Target, polyketide cyclase from Archaea: MKSVTESCVVPKPYDVVFGFLSNFDNMPKWSTKFVQSIKTENGHTKAVTPFGEMFVRIDSDRKTGVIDIFAGPAKSEMSPAYMRIISFSNNSCGVTFTFFQWPHTTDQMWEMFCDWIKIEVGNIKKLFS

Starting antibody Fv, numbered sequentially along each chain: VH: QVELVQSGAEVKKPGESLKISCKGSGYTFTSYSTGWVRQAPGKGLEWMGIIRLSFGIKRYSPSFQGQVTISADKSISTAYLQWSSLKASDTAMYYCATTKFFGFHFAYWGQGTLVTVSS VL: DIALTQPASVSGSPGQSITISCTGTSSDVKRFNFISWYQQHPGKAPKLMIYDVNYRASGVSNRFSGSKSGNTASLTISGLQAEDEADYYCSSSDVFEFSFVFGGGTKLTVL

Predicted starting complex, target first:
């Protein structure tokens, strides 16, 4: 099972960075390869992605800096992406973003996802620079 | 088990309209996309277009844009291919086929619908 | 916008290995990460054999394998059998455009 982690350090306060990244409405501003737009329909919010429309759930915990992002074609069929925000002194923080090559992800699809998360973490760095 | 069942063979005259169907079962219909593929007699496969079944997002091959309409009815797990005015050159076998979510290949195929357009 | 070129026919004897090529017009080699291969017997619907260059579909014999180099994908069939006689199509997909193209097809004859 392959894994990838991309990371950056941003010169912004933890609460600002965590609040921004844990809010699903902000995903199109940084997750630009995966989330093209957001739709709300009948009280349900979905992401419009290159693969189609997906349910998204963000499970976050401000005390730990954990932001677990789940996305998939059905609420019972979601894949996780793991983000951690680490508070530093002097109003800066670290951002990590980790993916795993789950059993049904081909090497070709995995290569594409690795390219995407490099771009997306780069977007986070730019947004908070 | 994923299964695609297409409507029966059609014999039509030029200028008539036609709507053929592809009913899916054994999967979450909205999690898959349904494409249409033409095969003229003695010829190869041609991709016509595809519909992402959640919310009806469509793509057409440039060769078929404006020539056919692809649609779906999620409540009965059925995709459609429709002509407003058939031509003799529309005589062909028409297949529906599905991609999986996170898939960019046609994993499952219907049995085909033969459309014959003659005077 | 990509076109895929296949040889019109290929032949081999039982037990031999053969290779069917599929060459695209794009210089972007990443466009060839999502190549699939389909087998079609006369009067039957196509069947997926290989996807994403070298992944076998469920239930497909390990005699079938796929590869690529640059803008050329290849399907290799080892240990040829009479039942392998069919038409073979390659297909390329574009993830962002959600679009597909087929090659012209190759008739495999087993002599």

Every structure and change in binding described here is computed, not measured.

## Design 1

Problem: Does heavy-chain p.Ser54Tyr / light-chain p.Phe34Val outperform the starting antibody, our current lead, in predicted binding? Ser54 grazes target Glu53, while Phe34 rests against target Gln108, Met109 and Met112.

Solution: No, it falls far short, with no reliable pose. Valine is probably too small to cover that helical patch, though the new tyrosine may contribute.

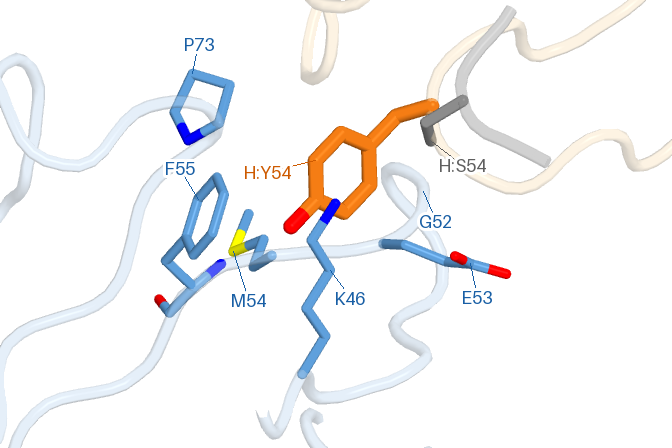
Heavy-chain p.Ser54Tyr overlaid on the lead's pose, with the old side chain gray, the new one orange and target residues, including Glu53, blue. The close-ups each come from a single predicted structure, whose polar contacts are dashed; the text goes by what most predictions agree on, which may be fewer bonds.

## Design 2

Problem: Is the target predicted to be held more firmly after heavy-chain p.Phe104Tyr / light-chain p.Asn33Asp? Phe104 touches target Phe51 and Met109; Asn33 touches target Gln108 and hydrogen-bonds to Glu111.

Solution: No, less firmly. Tyr104 keeps target Phe51 and bonds to the Pro50 backbone, while Asp33 keeps only Gln108. A negative charge near target Glu111 is a plausible cost.

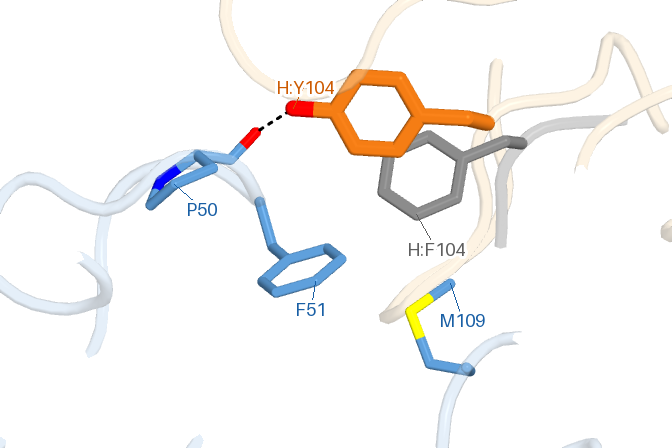
Heavy-chain p.Phe104Tyr beside target Pro50, Phe51 and Met109.

## Design 3

Problem: Is heavy-chain p.Ser54Leu / light-chain p.Phe34Asn enhancing, neutral or detrimental for predicted affinity? Ser54 skims target Glu53; Phe34 covers target Gln108, Met109 and Met112.

Solution: Strongly detrimental, and no dependable complex emerges. Small, polar asparagine seems a poor partner for methionines, although neither edit is tested alone.

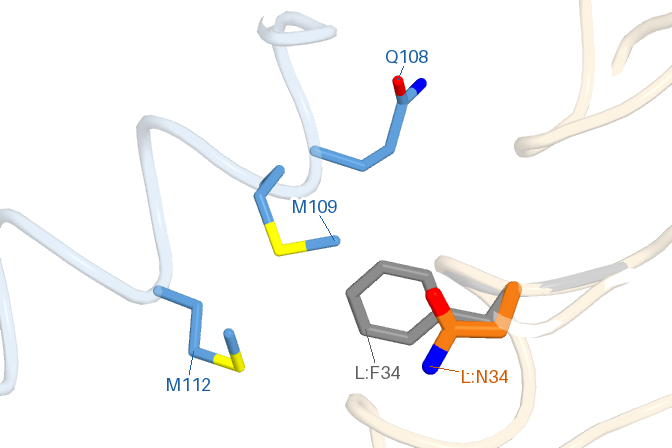
Light-chain p.Phe34Asn overlaid on the lead's pose, near target Gln108, Met109 and Met112.

## Design 4

Problem: Does heavy-chain p.Phe104Tyr / light-chain p.Tyr55Ile beat the current lead? Phe104 meets target Phe51 and Met109; Tyr55 lies against target Thr106 and hydrogen-bonds to the Asp107 backbone.

Solution: No, predicted binding is far weaker and the pose uncertain. Tyr104 accompanies a milder loss in design 2, so suspicion falls on isoleucine, which lacks tyrosine's ring and hydroxyl.

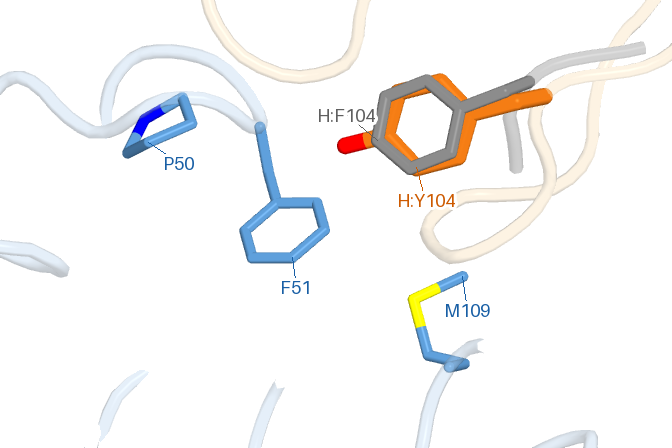
Heavy-chain p.Phe104Tyr with target Pro50, Phe51 and Met109.

## Design 5

Problem: Would you expect a firmer hold from heavy-chain p.Arg52Lys / p.Phe102Tyr? Arg52 hydrogen-bonds to the target backbone at Thr49 and Pro50 and touches Gly52; Phe102 contacts target Phe51 and Met54.

Solution: No, the modelled hold is about as firm, and the lead stays. Lys52 bonds to the target's Phe51 backbone and still touches Gly52; Tyr102 keeps its partners and adds target Pro73. Both edits apparently preserve the chemistry needed.

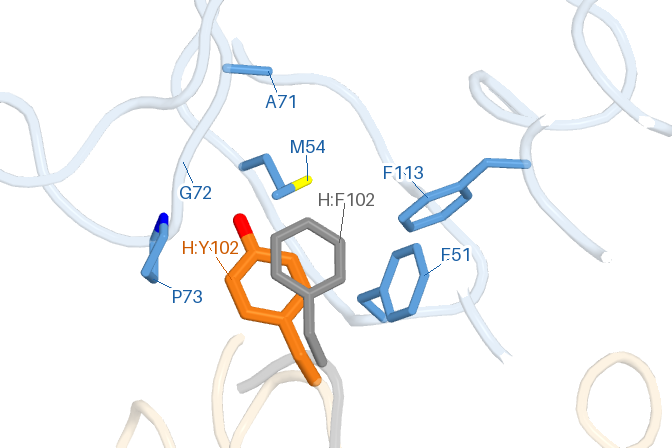
Heavy-chain p.Phe102Tyr among target Phe51, Met54 and Pro73.

## Design 6

Problem: How would you classify heavy-chain p.Phe55Leu / light-chain p.Asp52Gly: enhancing, neutral or detrimental? Phe55 leans on target Lys46 and Glu53; Asp52 touches and hydrogen-bonds to target Thr106, with a backbone hydrogen bond to Gln108.

Solution: Severely detrimental to predicted affinity, with no trustworthy pose. Glycine has no side chain to offer Thr106 and may also loosen its loop.

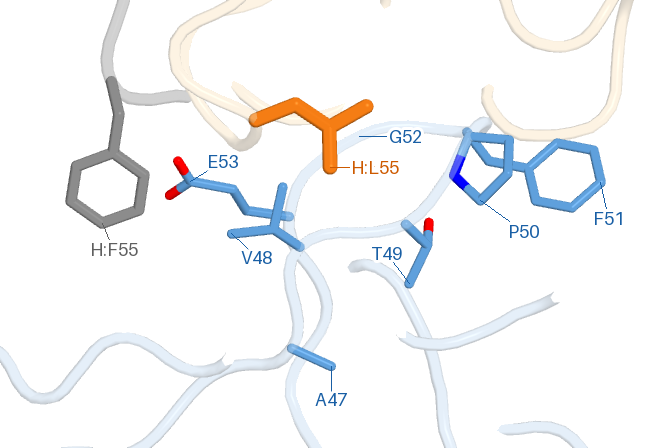
Heavy-chain p.Phe55Leu overlaid on the lead's pose, along target Ala47 to Glu53.

## Design 7

Problem: Does heavy-chain p.Arg52Lys / p.Phe101Leu outperform the current lead? Arg52 engages target Thr49, Pro50 and Gly52; Phe101 nestles against target Phe51, Met54 and Pro73.

Solution: No, it underperforms in computed binding. Lys52 behaves as in design 5, but Leu101 reaches only Pro73. Losing the ring's contact with Phe51 and Met54 is therefore the likelier cause.

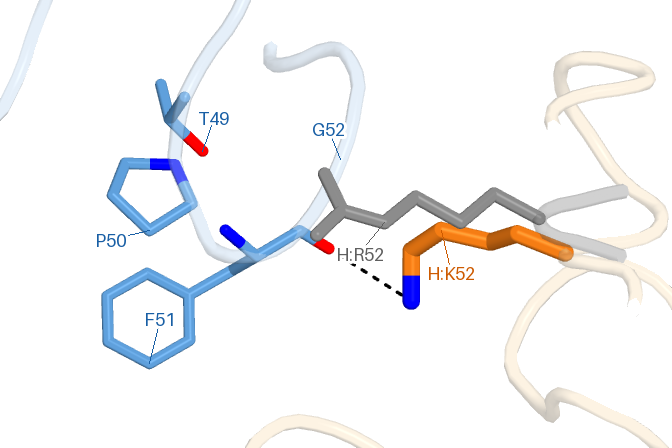
Heavy-chain p.Arg52Lys beside target Thr49 to Gly52.

## Design 8

Problem: What do you think: does light-chain p.Phe34Leu / p.Asp52Glu hold the target more firmly? Phe34 covers target Gln108, Met109 and Met112; Asp52 bonds with target Thr106 and Gln108.

Solution: No, far less firmly by prediction, and without a convincing pose. Hydrophobicity and charge are conserved, which suggests that shape or length matters at one or both positions.

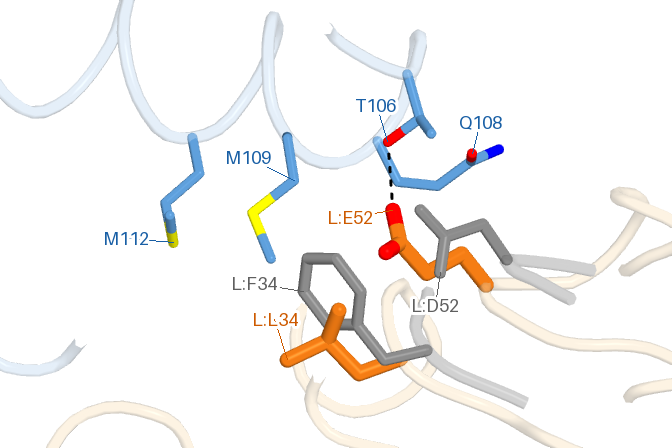
Light-chain p.Phe34Leu / p.Asp52Glu with target Thr106, Gln108, Met109 and Met112.

## Design 9

Problem: Is heavy-chain p.Phe55Tyr / light-chain p.Asp52Ser enhancing, neutral or detrimental? Phe55 contacts target Lys46 and Glu53; Asp52 bonds with target Thr106 and Gln108.

Solution: Highly detrimental to modelled affinity, leaving the placement unresolved. Serine can hydrogen-bond but may lack the reach or charge of aspartate; the tyrosine's share is unknown.

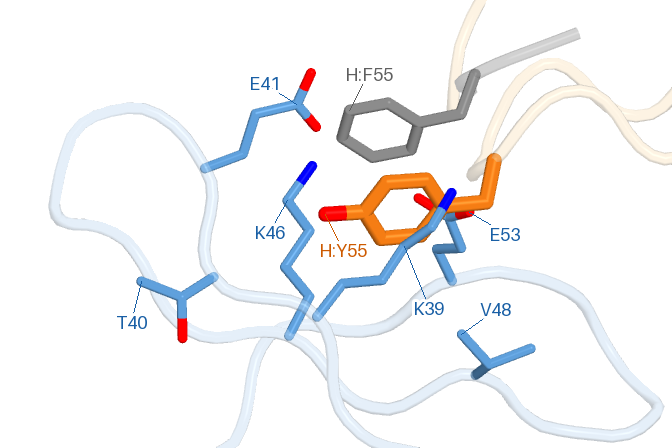
Heavy-chain p.Phe55Tyr overlaid on the lead's pose, near target Lys46, Val48 and Glu53.

## Design 10

Problem: Does light-chain p.Asn33Lys / p.Phe96Leu outdo the current lead? Asn33 meets target Gln108 and Glu111; Phe96 rests on target Lys33, Pro50 and Trp116.

Solution: No, predicted binding is about the same, so the lead stays. Leu96 only brushes those neighbours. The new lysine forms a salt bridge with target Asp115, while light-chain Lys30 loses its own and light-chain Asp52 loses its backbone bond to Gln108. Gains and losses may cancel.

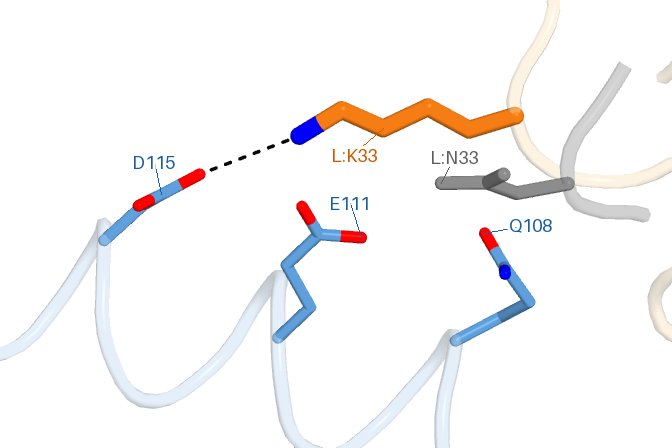
Light-chain p.Asn33Lys near target Gln108, Glu111 and Asp115.

## Design 11

Problem: Would light-chain p.Asn33His / p.Phe34Tyr leave the target more firmly bound? Asn33 contacts target Gln108 and Glu111; Phe34 lies on target Gln108, Met109 and Met112.

Solution: No, much less firmly in the prediction, with no credible pose. Even an added hydroxyl may be unwelcome against the methionines, though histidine could share the blame.

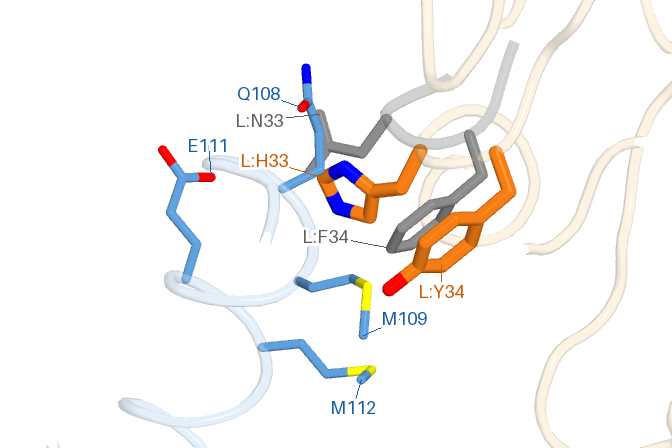
Light-chain p.Asn33His / p.Phe34Tyr with target Gln108, Met109, Glu111 and Met112.

## Design 12

Problem: Enhancing, neutral or detrimental: which describes heavy-chain p.Phe102Tyr / light-chain p.Asp52Lys? Phe102 touches target Phe51 and Met54; Asp52 bonds with target Thr106 and Gln108.

Solution: Sharply detrimental to computed affinity, and the pose is too uncertain to read. Since design 5 tolerates Tyr102, the likely culprit is a long, positive lysine replacing a short acid.

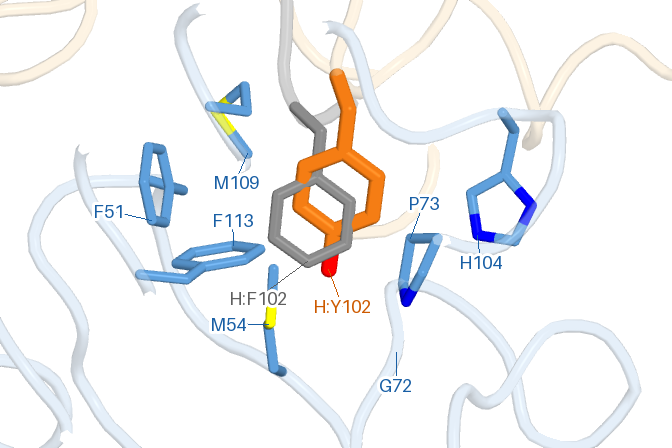
Heavy-chain p.Phe102Tyr near target Phe51, Met54, Pro73 and Phe113.

## Design 13

Problem: Does heavy-chain p.Phe55Asn / light-chain p.Phe96Gln outperform the current lead? Phe55 lies against target Lys46 and Glu53; Phe96 against target Lys33, Pro50 and Trp116.

Solution: Yes, it outperforms in predicted binding and becomes the current lead. Asn55 just grazes Glu53, and Gln96 hardly reaches its former partners, so the contacts do not explain the gain. Perhaps polar amides suit these partly charged surroundings better than rings do.

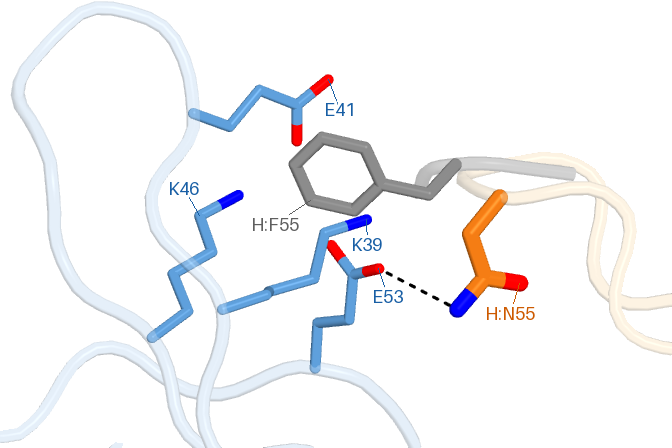
Heavy-chain p.Phe55Asn near target Lys39, Glu41, Lys46 and Glu53.

## Design 14

Problem: Do you expect a firmer hold on adding heavy-chain p.Ser31Arg / light-chain p.Asn33Lys? Ser31 scarcely reaches target Pro73; Asn33 touches target Gln108 and hydrogen-bonds to Glu111.

Solution: Yes, the predicted hold is firmer, and this becomes the current lead. Arg31 lies along Pro73 and forms a salt bridge with target Glu77, while the new lysine pairs with target Asp115. Light-chain Gln96 gains a hydrogen bond to the target's Lys33 backbone, and light-chain Asp52 loses its backbone bond to Gln108. Matching the target's negative charges probably helps.

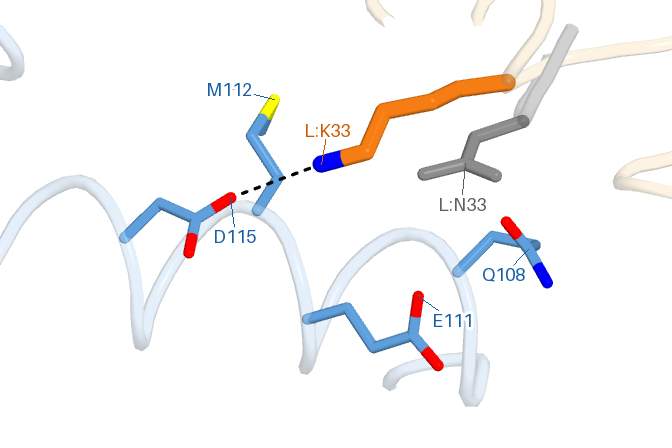
Light-chain p.Asn33Lys with target Gln108, Glu111, Met112 and Asp115.

## Design 15

Problem: Is heavy-chain p.Arg31Met / light-chain p.Val53Ser enhancing, neutral or detrimental? Arg31 touches target Pro73 and pairs with Glu77; Val53 rests on target Gln108.

Solution: Detrimental to predicted affinity. Met31 keeps Pro73 but cannot form the salt bridge, and Ser53 nearly loses Gln108. Either loss could account for the decline.

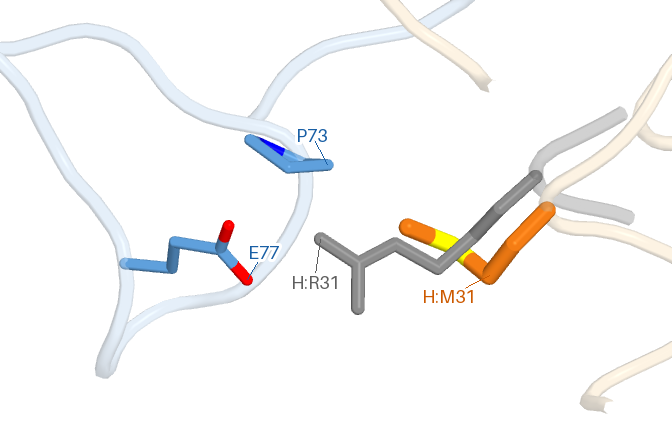
Heavy-chain p.Arg31Met beside target Pro73 and Glu77.

## Design 16

Problem: Does light-chain p.Phe34Leu / p.Asp52Gly beat the current lead? Phe34 covers target Gln108, Met109 and Met112; Asp52 touches target Thr106 and Gln108, hydrogen-bonding to the former.

Solution: No, modelled binding is far weaker. Leu34 retains only Gln108, which Gly52 merely brushes. Giving up the methionines and the Thr106 bond probably removes much of the grip on this region.

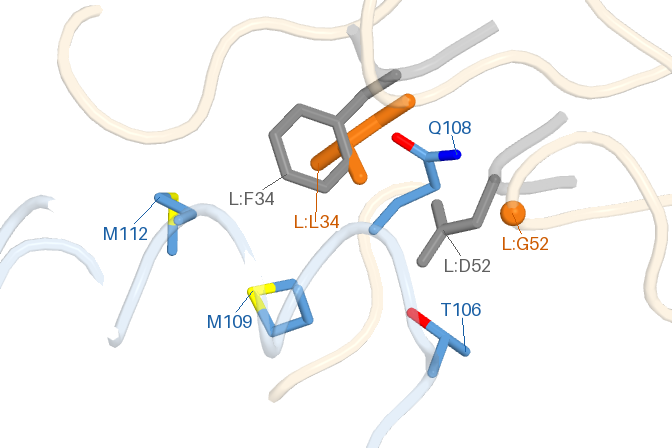
Light-chain p.Phe34Leu / p.Asp52Gly with target Thr106, Gln108, Met109 and Met112.

## Design 17

Problem: In your view, does heavy-chain p.Phe102Met / light-chain p.Val29Gly hold the target more firmly? Phe102 now contacts target Phe51, Met54 and Pro73; Val29 has no consistent target partner.

Solution: No, about as firmly by prediction, and the lead stays. Met102 touches target Phe51, Met54 and Phe113, while heavy-chain Phe101 loses Phe51. Flexible, hydrophobic methionine seems able to stand in for this ring.

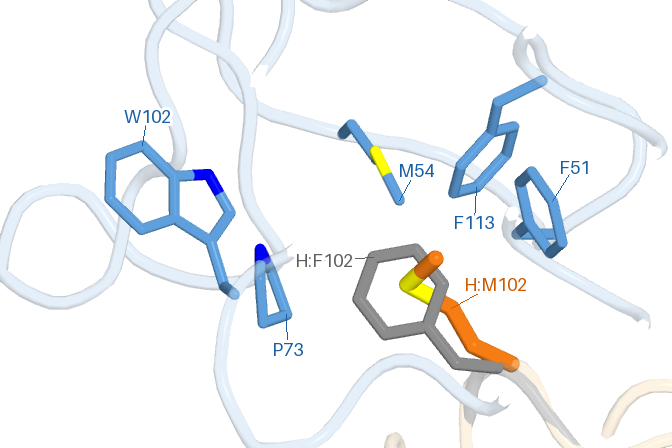
Heavy-chain p.Phe102Met among target Phe51, Met54, Pro73 and Phe113.

## What the target wants

The best overall is design 14, carrying heavy-chain p.Ser31Arg / p.Phe55Asn and light-chain p.Asn33Lys / p.Phe96Gln. It is predicted to bind far better than the start, with moderate confidence in its interface.

Final sequence: VH: QVELVQSGAEVKKPGESLKISCKGSGYTFTRYSTGWVRQAPGKGLEWMGIIRLSNGIKRYSPSFQGQVTISADKSISTAYLQWSSLKASDTAMYYCATTKFFGFHFAYWGQGTLVTVSS VL: DIALTQPASVSGSPGQSITISCTGTSSDVKRFKFISWYQQHPGKAPKLMIYDVNYRASGVSNRFSGSKSGNTASLTISGLQAEDEADYYCSSSDVQEFSFVFGGGTKLTVL

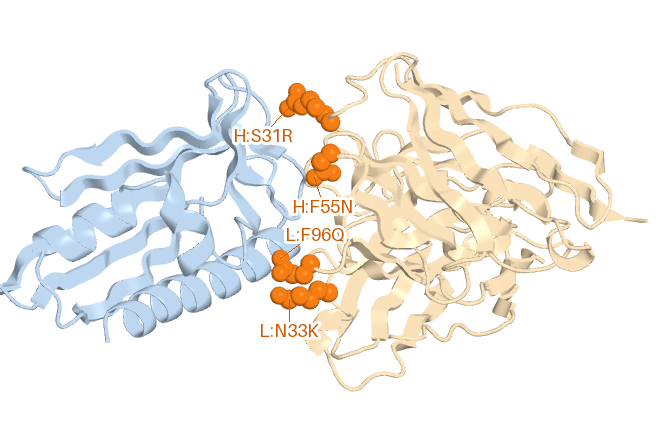
The final complex, with the target pale blue, the binder pale orange and side chains differing from the start as orange spheres.

Around target Thr106 to Met112, the predictions favor keeping light-chain Phe34 against the methionines, Asp52 bonded to Thr106 and, on thinner evidence, Tyr55 bonded to the Asp107 backbone. Every design altering one of these fares far worse, even with conservative replacements, although each also carries another edit.

Around target Phe51, Met54 and Pro73, they favor hydrophobic heavy-chain side chains: phenylalanine at 101 and probably 104, with room for tyrosine or methionine at 102. Arginine or lysine at heavy-chain 52 supplies hydrogen bonding to the neighbouring target backbone.

Elsewhere, they favor positive charges at heavy-chain 31 and light-chain 33, facing target Glu77 and Asp115, and polar amides at heavy-chain 55 and light-chain 96. Each of these gains comes as a pair of edits. The predictions argue against an acid at light-chain 33, against shrinking heavy-chain Phe101 and, above all, against disturbing light-chain Phe34 or Asp52.